An arginine stood out on the helical face of the target, an EthD family reductase from Zavarzinia compransoris. It offered the starting minibinder both a positive charge to pair with and a long hydrocarbon stem to lean on. Every structure and outcome here reflects a prediction model's view of the interface, and none was measured in a lab.

Target sequence: MEAAFDRGGLADQDLVKRAVFDHRHGEQSRAALDDNKKKIRPGANRNMIKLMVCMRRQPGMSRRDFQHYWRQVHGPMAIERAATLGIRRYVQNVTVHEEISSALAATRGTTEPYDGIDSLYWDSVEAMLNHLSTPEGGRAASELFLDHINFIDYPNSPIFIGEEVDLVGGAV

Starting binder: MSLLEESKKDFKETIEEYGYDPEVVFVSGAKTTYIFAKNGGSKEDFEELLDYMMKLVEEYKKEEE

Modelled complex:
């Protein structure tokens, strides 16, 4: 029996409390941020959010086999579930030009490049959470998370929510 | 208690304490799923865990209406 589960339940509840506090604090802070965005970005458009999964392949898997599974198996599963999940856009950011990418990492002394990055877009965090918390959406999301076991090294594959801020090229 | 039964208990206790609120459901479900997989939970047991969590969310959502 995993002792961390008994204590992990308490740690999990601390994480949940923090997420709830951050959400409520973010709502109060969101009003201030929205005021700043209006003052700084005249004519600002839609502020979608995206979930990024920065993926490293499982140990023992070639990058070719990883990218094949991702594109040919996982991708279609995500496409089939996109409407249920409320996903507005799904982009596979495939790591390419391995020689250049590795040279950049070596020059800067960073970790090895990710094998790819999934980007999944929603209209807002609220839209995302509302879809994901339904029985159908929760099932769909869980099936995609479970599928990650087949090709992703979970502990070394960060996942987070971002918001794009358009600084060069601007909306026309 | 098995990993499956511990996972069910942990999820239930979290939802009972904080309610069905969408971010609570999402964060708790994701954490439970990850810990279950990390600790060697089988795919067969995971399907049962998933069904349990979804039914529980439905029950609490109705009760809070």
């Amino acid at each position: 029996m995993e002792a961390a589960f008994d204590r992990g339940g308490l740690a999990d509840q601390d994480l949940v409390k923090r997420a709830v506090f951050d959400h409520r604090h973010g709502e109060q802070s969101r009003a201030a941020l929205d005021d700043n965005k209006k003052k700084i970005r005249p004519g600002a458009n839609r502020n979608m959010i995206k979930l990024m999964v920065c993926m490293r392949r499982q140990p023992g898997m070639s990058r070719r086999d990883f990218q094949h599974y991702w594109r040919q198996v996982h991708g279609p599963m995500a496409i089939e579930r996109a409407a249920t999940l409320g996903i507005r856009r799904y982009v596979q950011n495939v790591t390419v030009h391995e020689e250049i990418s590795s040279a950049l990492a070596a020059t800067r002394g960073t970790t090895e490049p990710y094998d790819g990055i999934d980007s999944l877009y929603w209209d807002s965090v609220e839209a995302m959470l509302n879809h994901l918390s339904t029985p159908e959406g929760g099932r769909a999301a869980s099936e995609l998370f479970l599928d990650h076991i087949n090709f992703i090294d979970y502990p070394n594959s960060p996942i987070f929510i971002g918001e794009e801020v358009d600084l060069v090229g601007g909306a026309v | 208690m098995s990993l499956l039964e511990e996972s069910k208990k942990d999820f239930k206790e979290t939802i009972e304490e904080y309610g069905y609120d969408p971010e609570v459901v999402f964060v708790s479900g994701a954490k439970t799923t990850y810990i279950f997989a990390k600790n060697g939970g089988s795919k067969e047991d995971f399907e049962e865990l998933l069904d349990y969590m979804m039914k529980l969310v439905e029950e609490y959502k109705k009760e809070e209406e």

That arginine was Arg139, and the binder's third helix lay against it. The second helix ran past the target's Leu129, Phe145 and Tyr154, while the first reached Val16 and Lys17. Every replacement below was made in the binder, on the running best at the time.

Swapping Tyr34 to Phe gave a weaker predicted binder. The tyrosine, on the second helix, had rested against the target's Tyr154. Phenylalanine keeps the ring and drops only the hydroxyl, so that group may have mattered, but the mutant could not be placed reliably enough to show why.

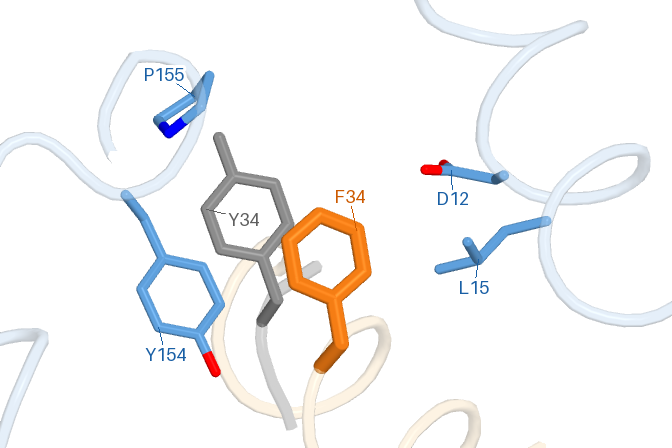
Tyr34 to Phe near the target's Tyr154 and Pro155, with the old side chain gray, the new one orange and target residues blue. The close-ups each come from a single predicted structure, whose polar contacts are dashed; the text goes by what most predictions agree on, which may be fewer bonds.

With Glu58 to Asp in place, predicted binding was about the same as for the running best. This third-helix glutamate had touched the target's Pro135, and aspartate keeps its charge on a shorter arm. The mutant's placement was uncertain, and the starting design stayed.

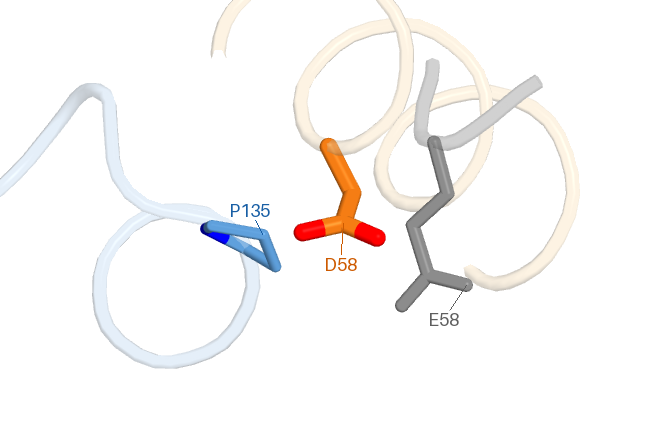
Glu58 to Asp beside the target's Pro135.

Once Tyr18 to Gly and Pro22 to Gly were made, the binder was predicted to grip more loosely. Tyr18, on the first helix, had covered the target's Val16 and Lys17, and Pro22, at the start of the second, had met its Leu129. No dependable pose emerged, but two glycines would remove packing surface and loosen the backbone around the turn.

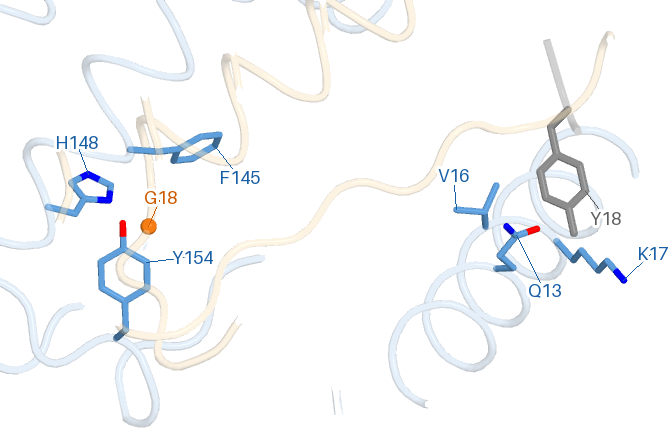
Tyr18 to Gly, overlaid on the earlier pose, near the target's Val16 and Lys17.

The Gly29 to His and Lys61 to Arg replacements greatly boosted predicted affinity. Neither old residue had made steady contact. His29, on the second helix, now lay against the target's Gly138, where the lack of a side chain leaves room for a ring, and Arg61, on the third, reached its Thr134 and Pro135.

The binder also shifted, bringing its Tyr18 and Val24 onto the target's Phe21 and pairing its Asp21 with the target's Arg30, while giving up contacts with the target's Asp12 and Ser142. Filling empty space probably helped, though the credit could not be divided. Both replacements were carried forward.

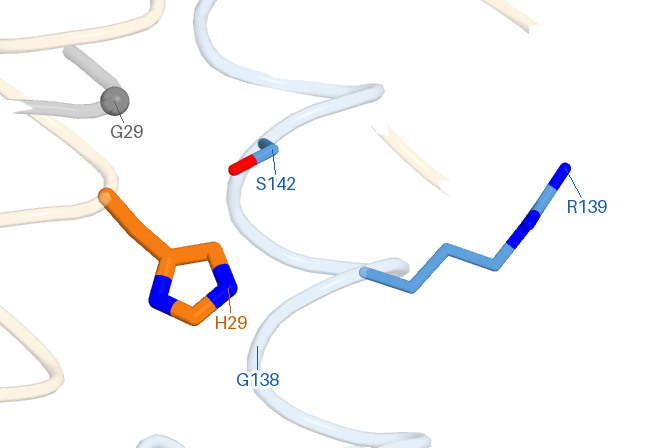
Gly29 to His beside the target's Gly138, Arg139 and Ser142.

By the model's account, Tyr18 to Phe with Met54 to Glu likely diminished binding sharply. Tyr18 had lain on the target's Lys17 and Phe21, and Met54, on the third helix, on its Pro135, Glu136 and Arg139. The pair removed a hydroxyl and put a charge in place of a greasy side chain, but without a trustworthy pose neither could be blamed.

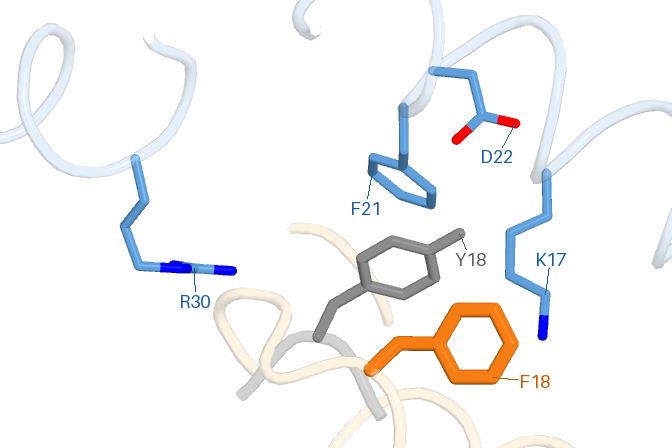
Tyr18 to Phe, overlaid on the earlier pose, near the target's Lys17 and Phe21.

The mutant combining Lys38 to Arg with Met54 to Glu looked like an improvement in the prediction. On the second helix, Lys38 had only grazed the target's Asp12, whereas arginine hydrogen-bonded to the backbone of its Gly8. Glu54 still touched the target's Pro135 and formed a salt bridge with Arg139, despite sitting near the like-charged Glu136.

The pose moved, and the binder lost some contacts with the target's Lys17, Phe21 and Arg30. The new polar bonds plausibly outweighed those losses, and both replacements were kept. Glu54 had now appeared in opposite outcomes, a reminder that a double mutant says little about either half.

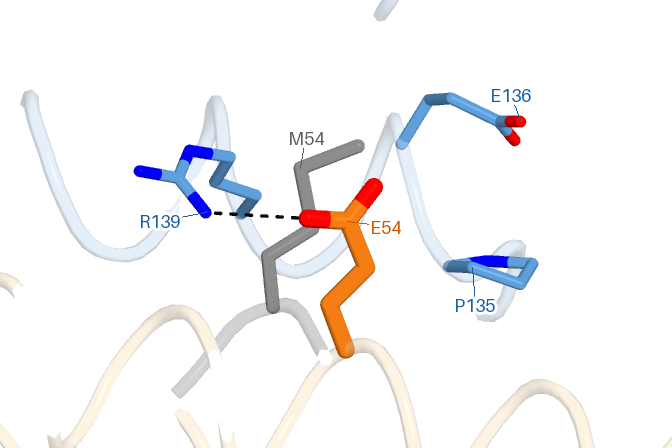
Met54 to Glu among the target's Pro135, Glu136 and Arg139.

Swapping Thr33 to Phe and Phe36 to Glu, both on the second helix, left a far weaker predicted binder. Thr33 had hydrogen-bonded to the target's Ser142 and nestled against its Phe145 and Leu146, a niche that a bulky ring might overfill. Phe36 had no steady target contact, but may have supported the binder's own fold. The new arrangement was too uncertain to read.

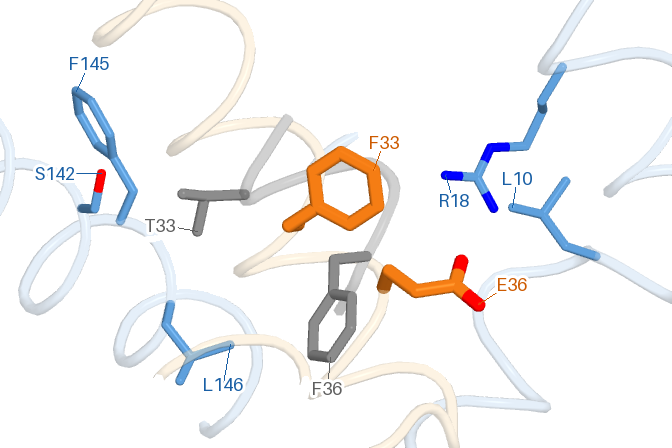
Thr33 to Phe and Phe36 to Glu, overlaid on the earlier pose, with the target's Ser142, Phe145 and Leu146.

With Pro22 to Trp and Ser42 to His in place, predicted binding was much weaker. Pro22 had touched the target's Leu129 and Ser133, but tryptophan kept only Leu129. Loop position 42 made no steady contact either way. The binder moved, gaining some third-helix packing but separating its Phe26 from the target's Leu129 and breaking the hydrogen bond from its Thr33. The large ring may have levered the second helix out of position.

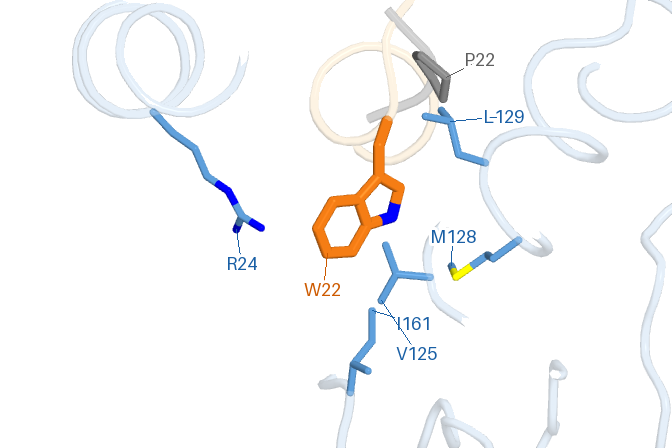
Pro22 to Trp near the target's Met128 and Leu129, with the old binder overlaid on the new pose.

Once Tyr18 to Phe was made alone, the binder was expected to grip about as tightly as the running best. The tyrosine had no steady contact in this design, while phenylalanine reached the target's Lys17. A shift also linked the binder's Asp10 and Glu17 to the target's Gln13 and Lys17, with no net benefit. The hydroxyl seemed dispensable here, leaving the earlier setback with Glu54 unexplained, and the replacement was not kept.

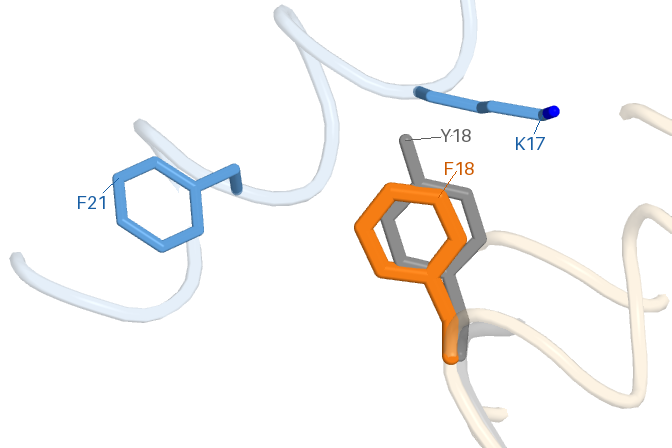
Tyr18 to Phe near the target's Lys17 and Phe21, with the old binder overlaid on the new pose.

The Glu17 to Val and Leu50 to Tyr replacements severely compromised predicted affinity. Glu17, on the first helix, had lacked a steady partner, but Leu50, on the third, had fitted against the target's Arg139 and Glu143. Tyrosine may have crowded that spot, and valine favors helices less than glutamate does. The model offered no reliable pose to test either idea.

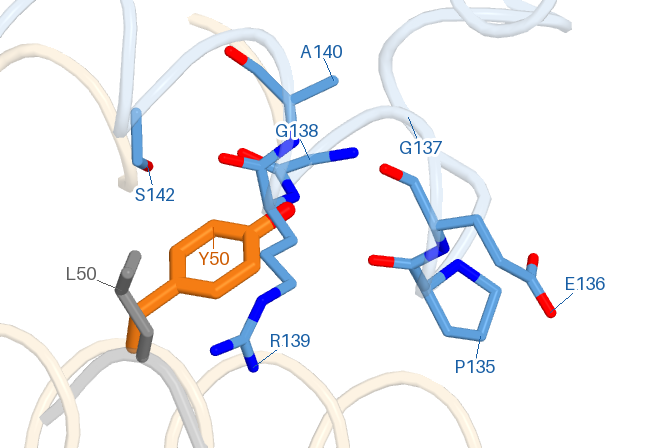
Leu50 to Tyr, overlaid on the earlier pose, near the target's Gly138, Arg139 and Ser142.

According to the model, Glu54 to Pro with Val57 to Ala likely weakened binding greatly. Proline removed the charge that had paired with the target's Arg139, and it tends to kink a helix. Alanine, a turn further along, shortened a side chain that had covered the target's Thr134 and Pro135. Both were plausible costs, though the mutant's position remained unresolved.

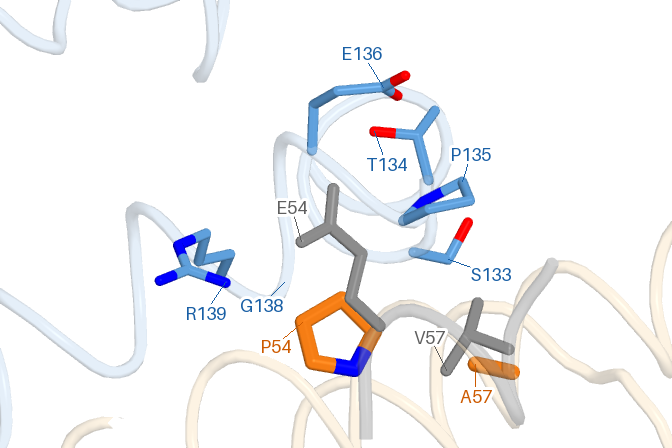
Glu54 to Pro and Val57 to Ala, overlaid on the earlier pose, near the target's Thr134, Pro135 and Arg139.

The Val27 to Leu mutant looked like a step forward in the prediction. Valine, on the second helix, had made no steady contact, whereas leucine reached the target's Val20 and Phe21. One extra carbon apparently bridged the gap to this hydrophobic patch. The binder's Glu17 and Tyr18 also engaged the target's Lys17, while contacts with its Ile149 and Thr134 lapsed. Leu27 joined the running best.

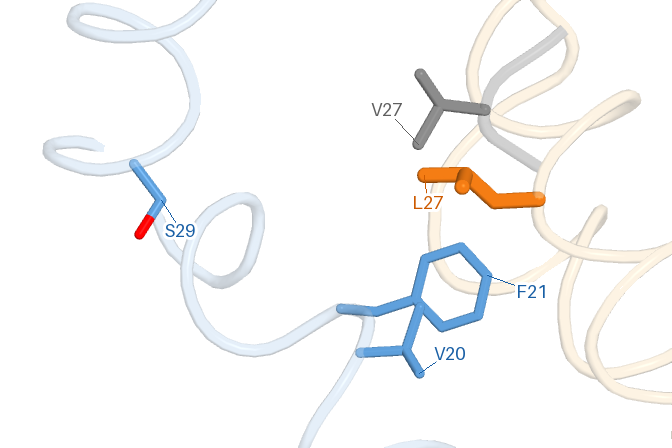
Val27 to Leu beside the target's Val20 and Phe21.

Swapping Lys31 to Met left a design predicted to bind just like the running best. This second-helix lysine had lain along the target's Val16 and Lys17. Methionine did the same and added Phe21, suggesting that a long, flexible chain mattered more than its charge. Lysine stayed.

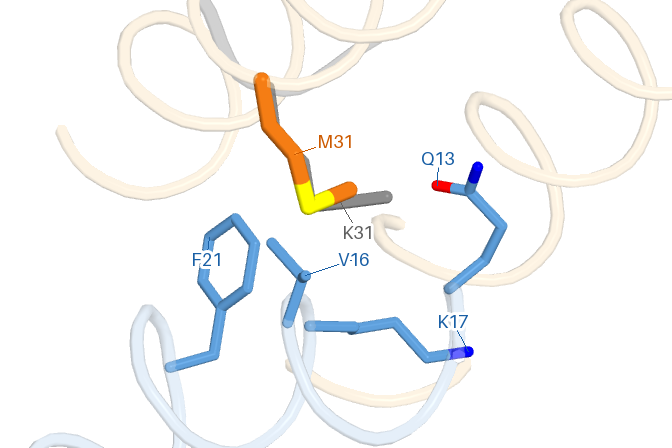
Lys31 to Met near the target's Val16, Lys17 and Phe21.

With Tyr18 to Met and Ser28 to Tyr in place, predicted binding fell far below the running best. Tyr18 had spanned the target's Lys17, Phe21 and His25, but methionine met only its Val20. Ser28, on the second helix, had just brushed the target's Phe21, and the new tyrosine landed on Val16. Moving the aromatic bulk may have driven the accompanying shift, which broke the salt bridge from the binder's Glu23 to the target's Arg24.

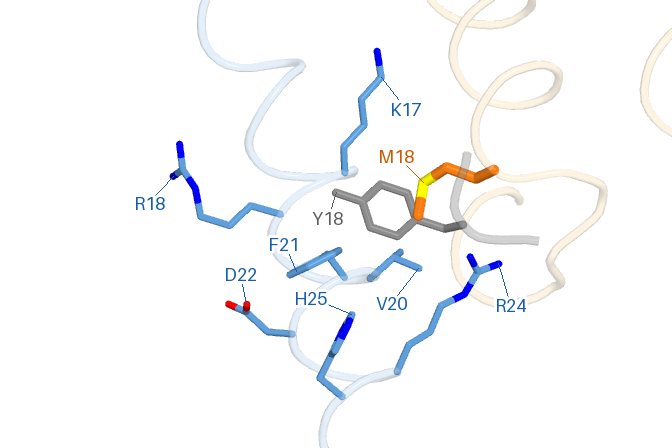
Tyr18 to Met near the target's Lys17, Val20, Phe21 and His25.

Once Leu27 to Tyr and Asp51 to Glu were made, the modelled grip loosened. Tyr27 met the target's Ala19 instead of Val20 and Phe21, and the binder's Tyr18 also lost Phe21. On the third helix, Asp51 had formed a salt bridge with the target's Arg139, which the longer glutamate hardly reached. Some packing was gained elsewhere, but both side chains seemed to have overshot their partners.

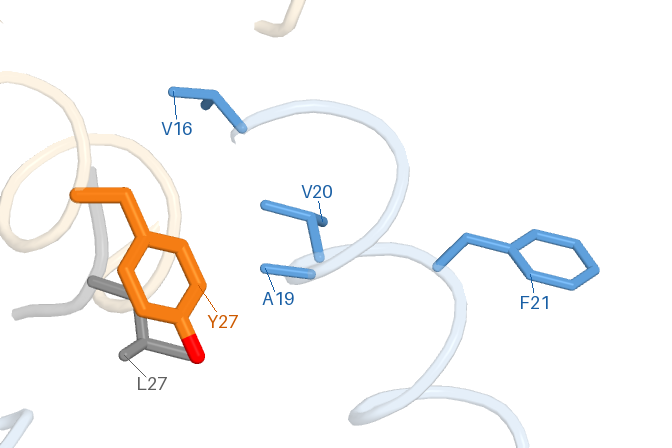
Leu27 to Tyr near the target's Ala19, Val20 and Phe21.

The Tyr34 to Thr and Leu50 to Tyr replacements cut predicted affinity steeply. Threonine still touched the target's Tyr154, with less surface to offer. Tyr50 left the target's Glu143, hydrogen-bonded to the backbone of Pro135 and Arg139, and pressed on Gly138, Arg139 and Ser142. Yet the binder's Val57 and Glu58 came away from the target's Pro135, as though the ring had propped up the helix. Both mutants carrying Tyr50 had fared poorly, although it was never tested alone.

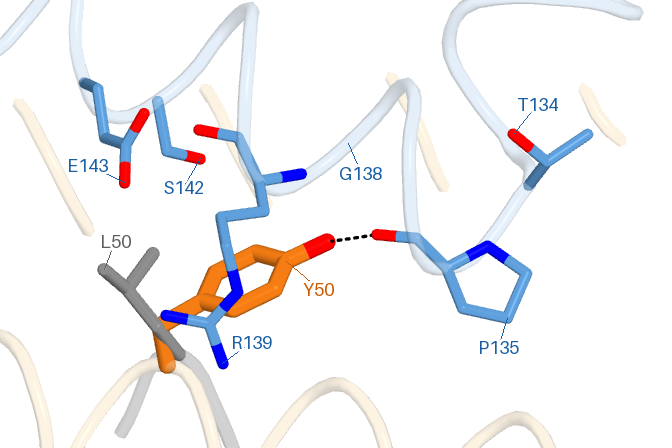
Leu50 to Tyr among the target's Pro135, Gly138, Arg139 and Ser142.

The best design overall was therefore the Leu27 mutant, which also carried His29, Arg38, Glu54 and Arg61. It had a confidently modelled interface and was predicted to bind far better than the start.

Final binder: MSLLEESKKDFKETIEEYGYDPEVVFLSHAKTTYIFARNGGSKEDFEELLDYMEKLVEEYRKEEE

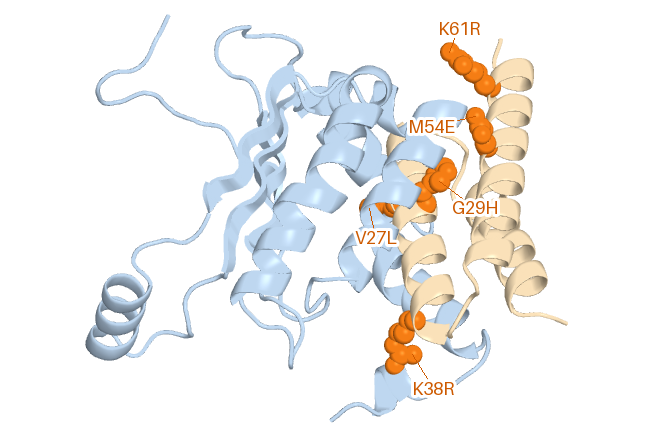
The final complex, with the target pale blue, the binder pale orange and the side chains that differ from the start as orange spheres.

The predictions favored surrounding the target's Arg139 with acids at binder positions 47, 51 and 54, with a leucine at 50 against its stem. They favored a third helix lying close along the target's Pro135 through Val57, Glu58 and Arg61. On the second helix, the preferred design placed His29 over the target's Gly138, a small polar Thr33 at its Ser142, Phe26 on its Leu129, Leu132 and Phe145, and Tyr34 on its Tyr154. The target's Val20 and Phe21 suited a medium-sized hydrophobic side chain at binder position 27, with an aromatic neighbor at 18, while its Lys17 and Arg24 found acidic partners.

The predictions disfavored trimming Tyr34 and, with less certainty because the replacements came in pairs, large rings at binder positions 22, 27, 28, 33 and 50, glycines around the first turn, and proline within the third helix. Overall, they favored modest extensions into unfilled space that left the existing packing intact.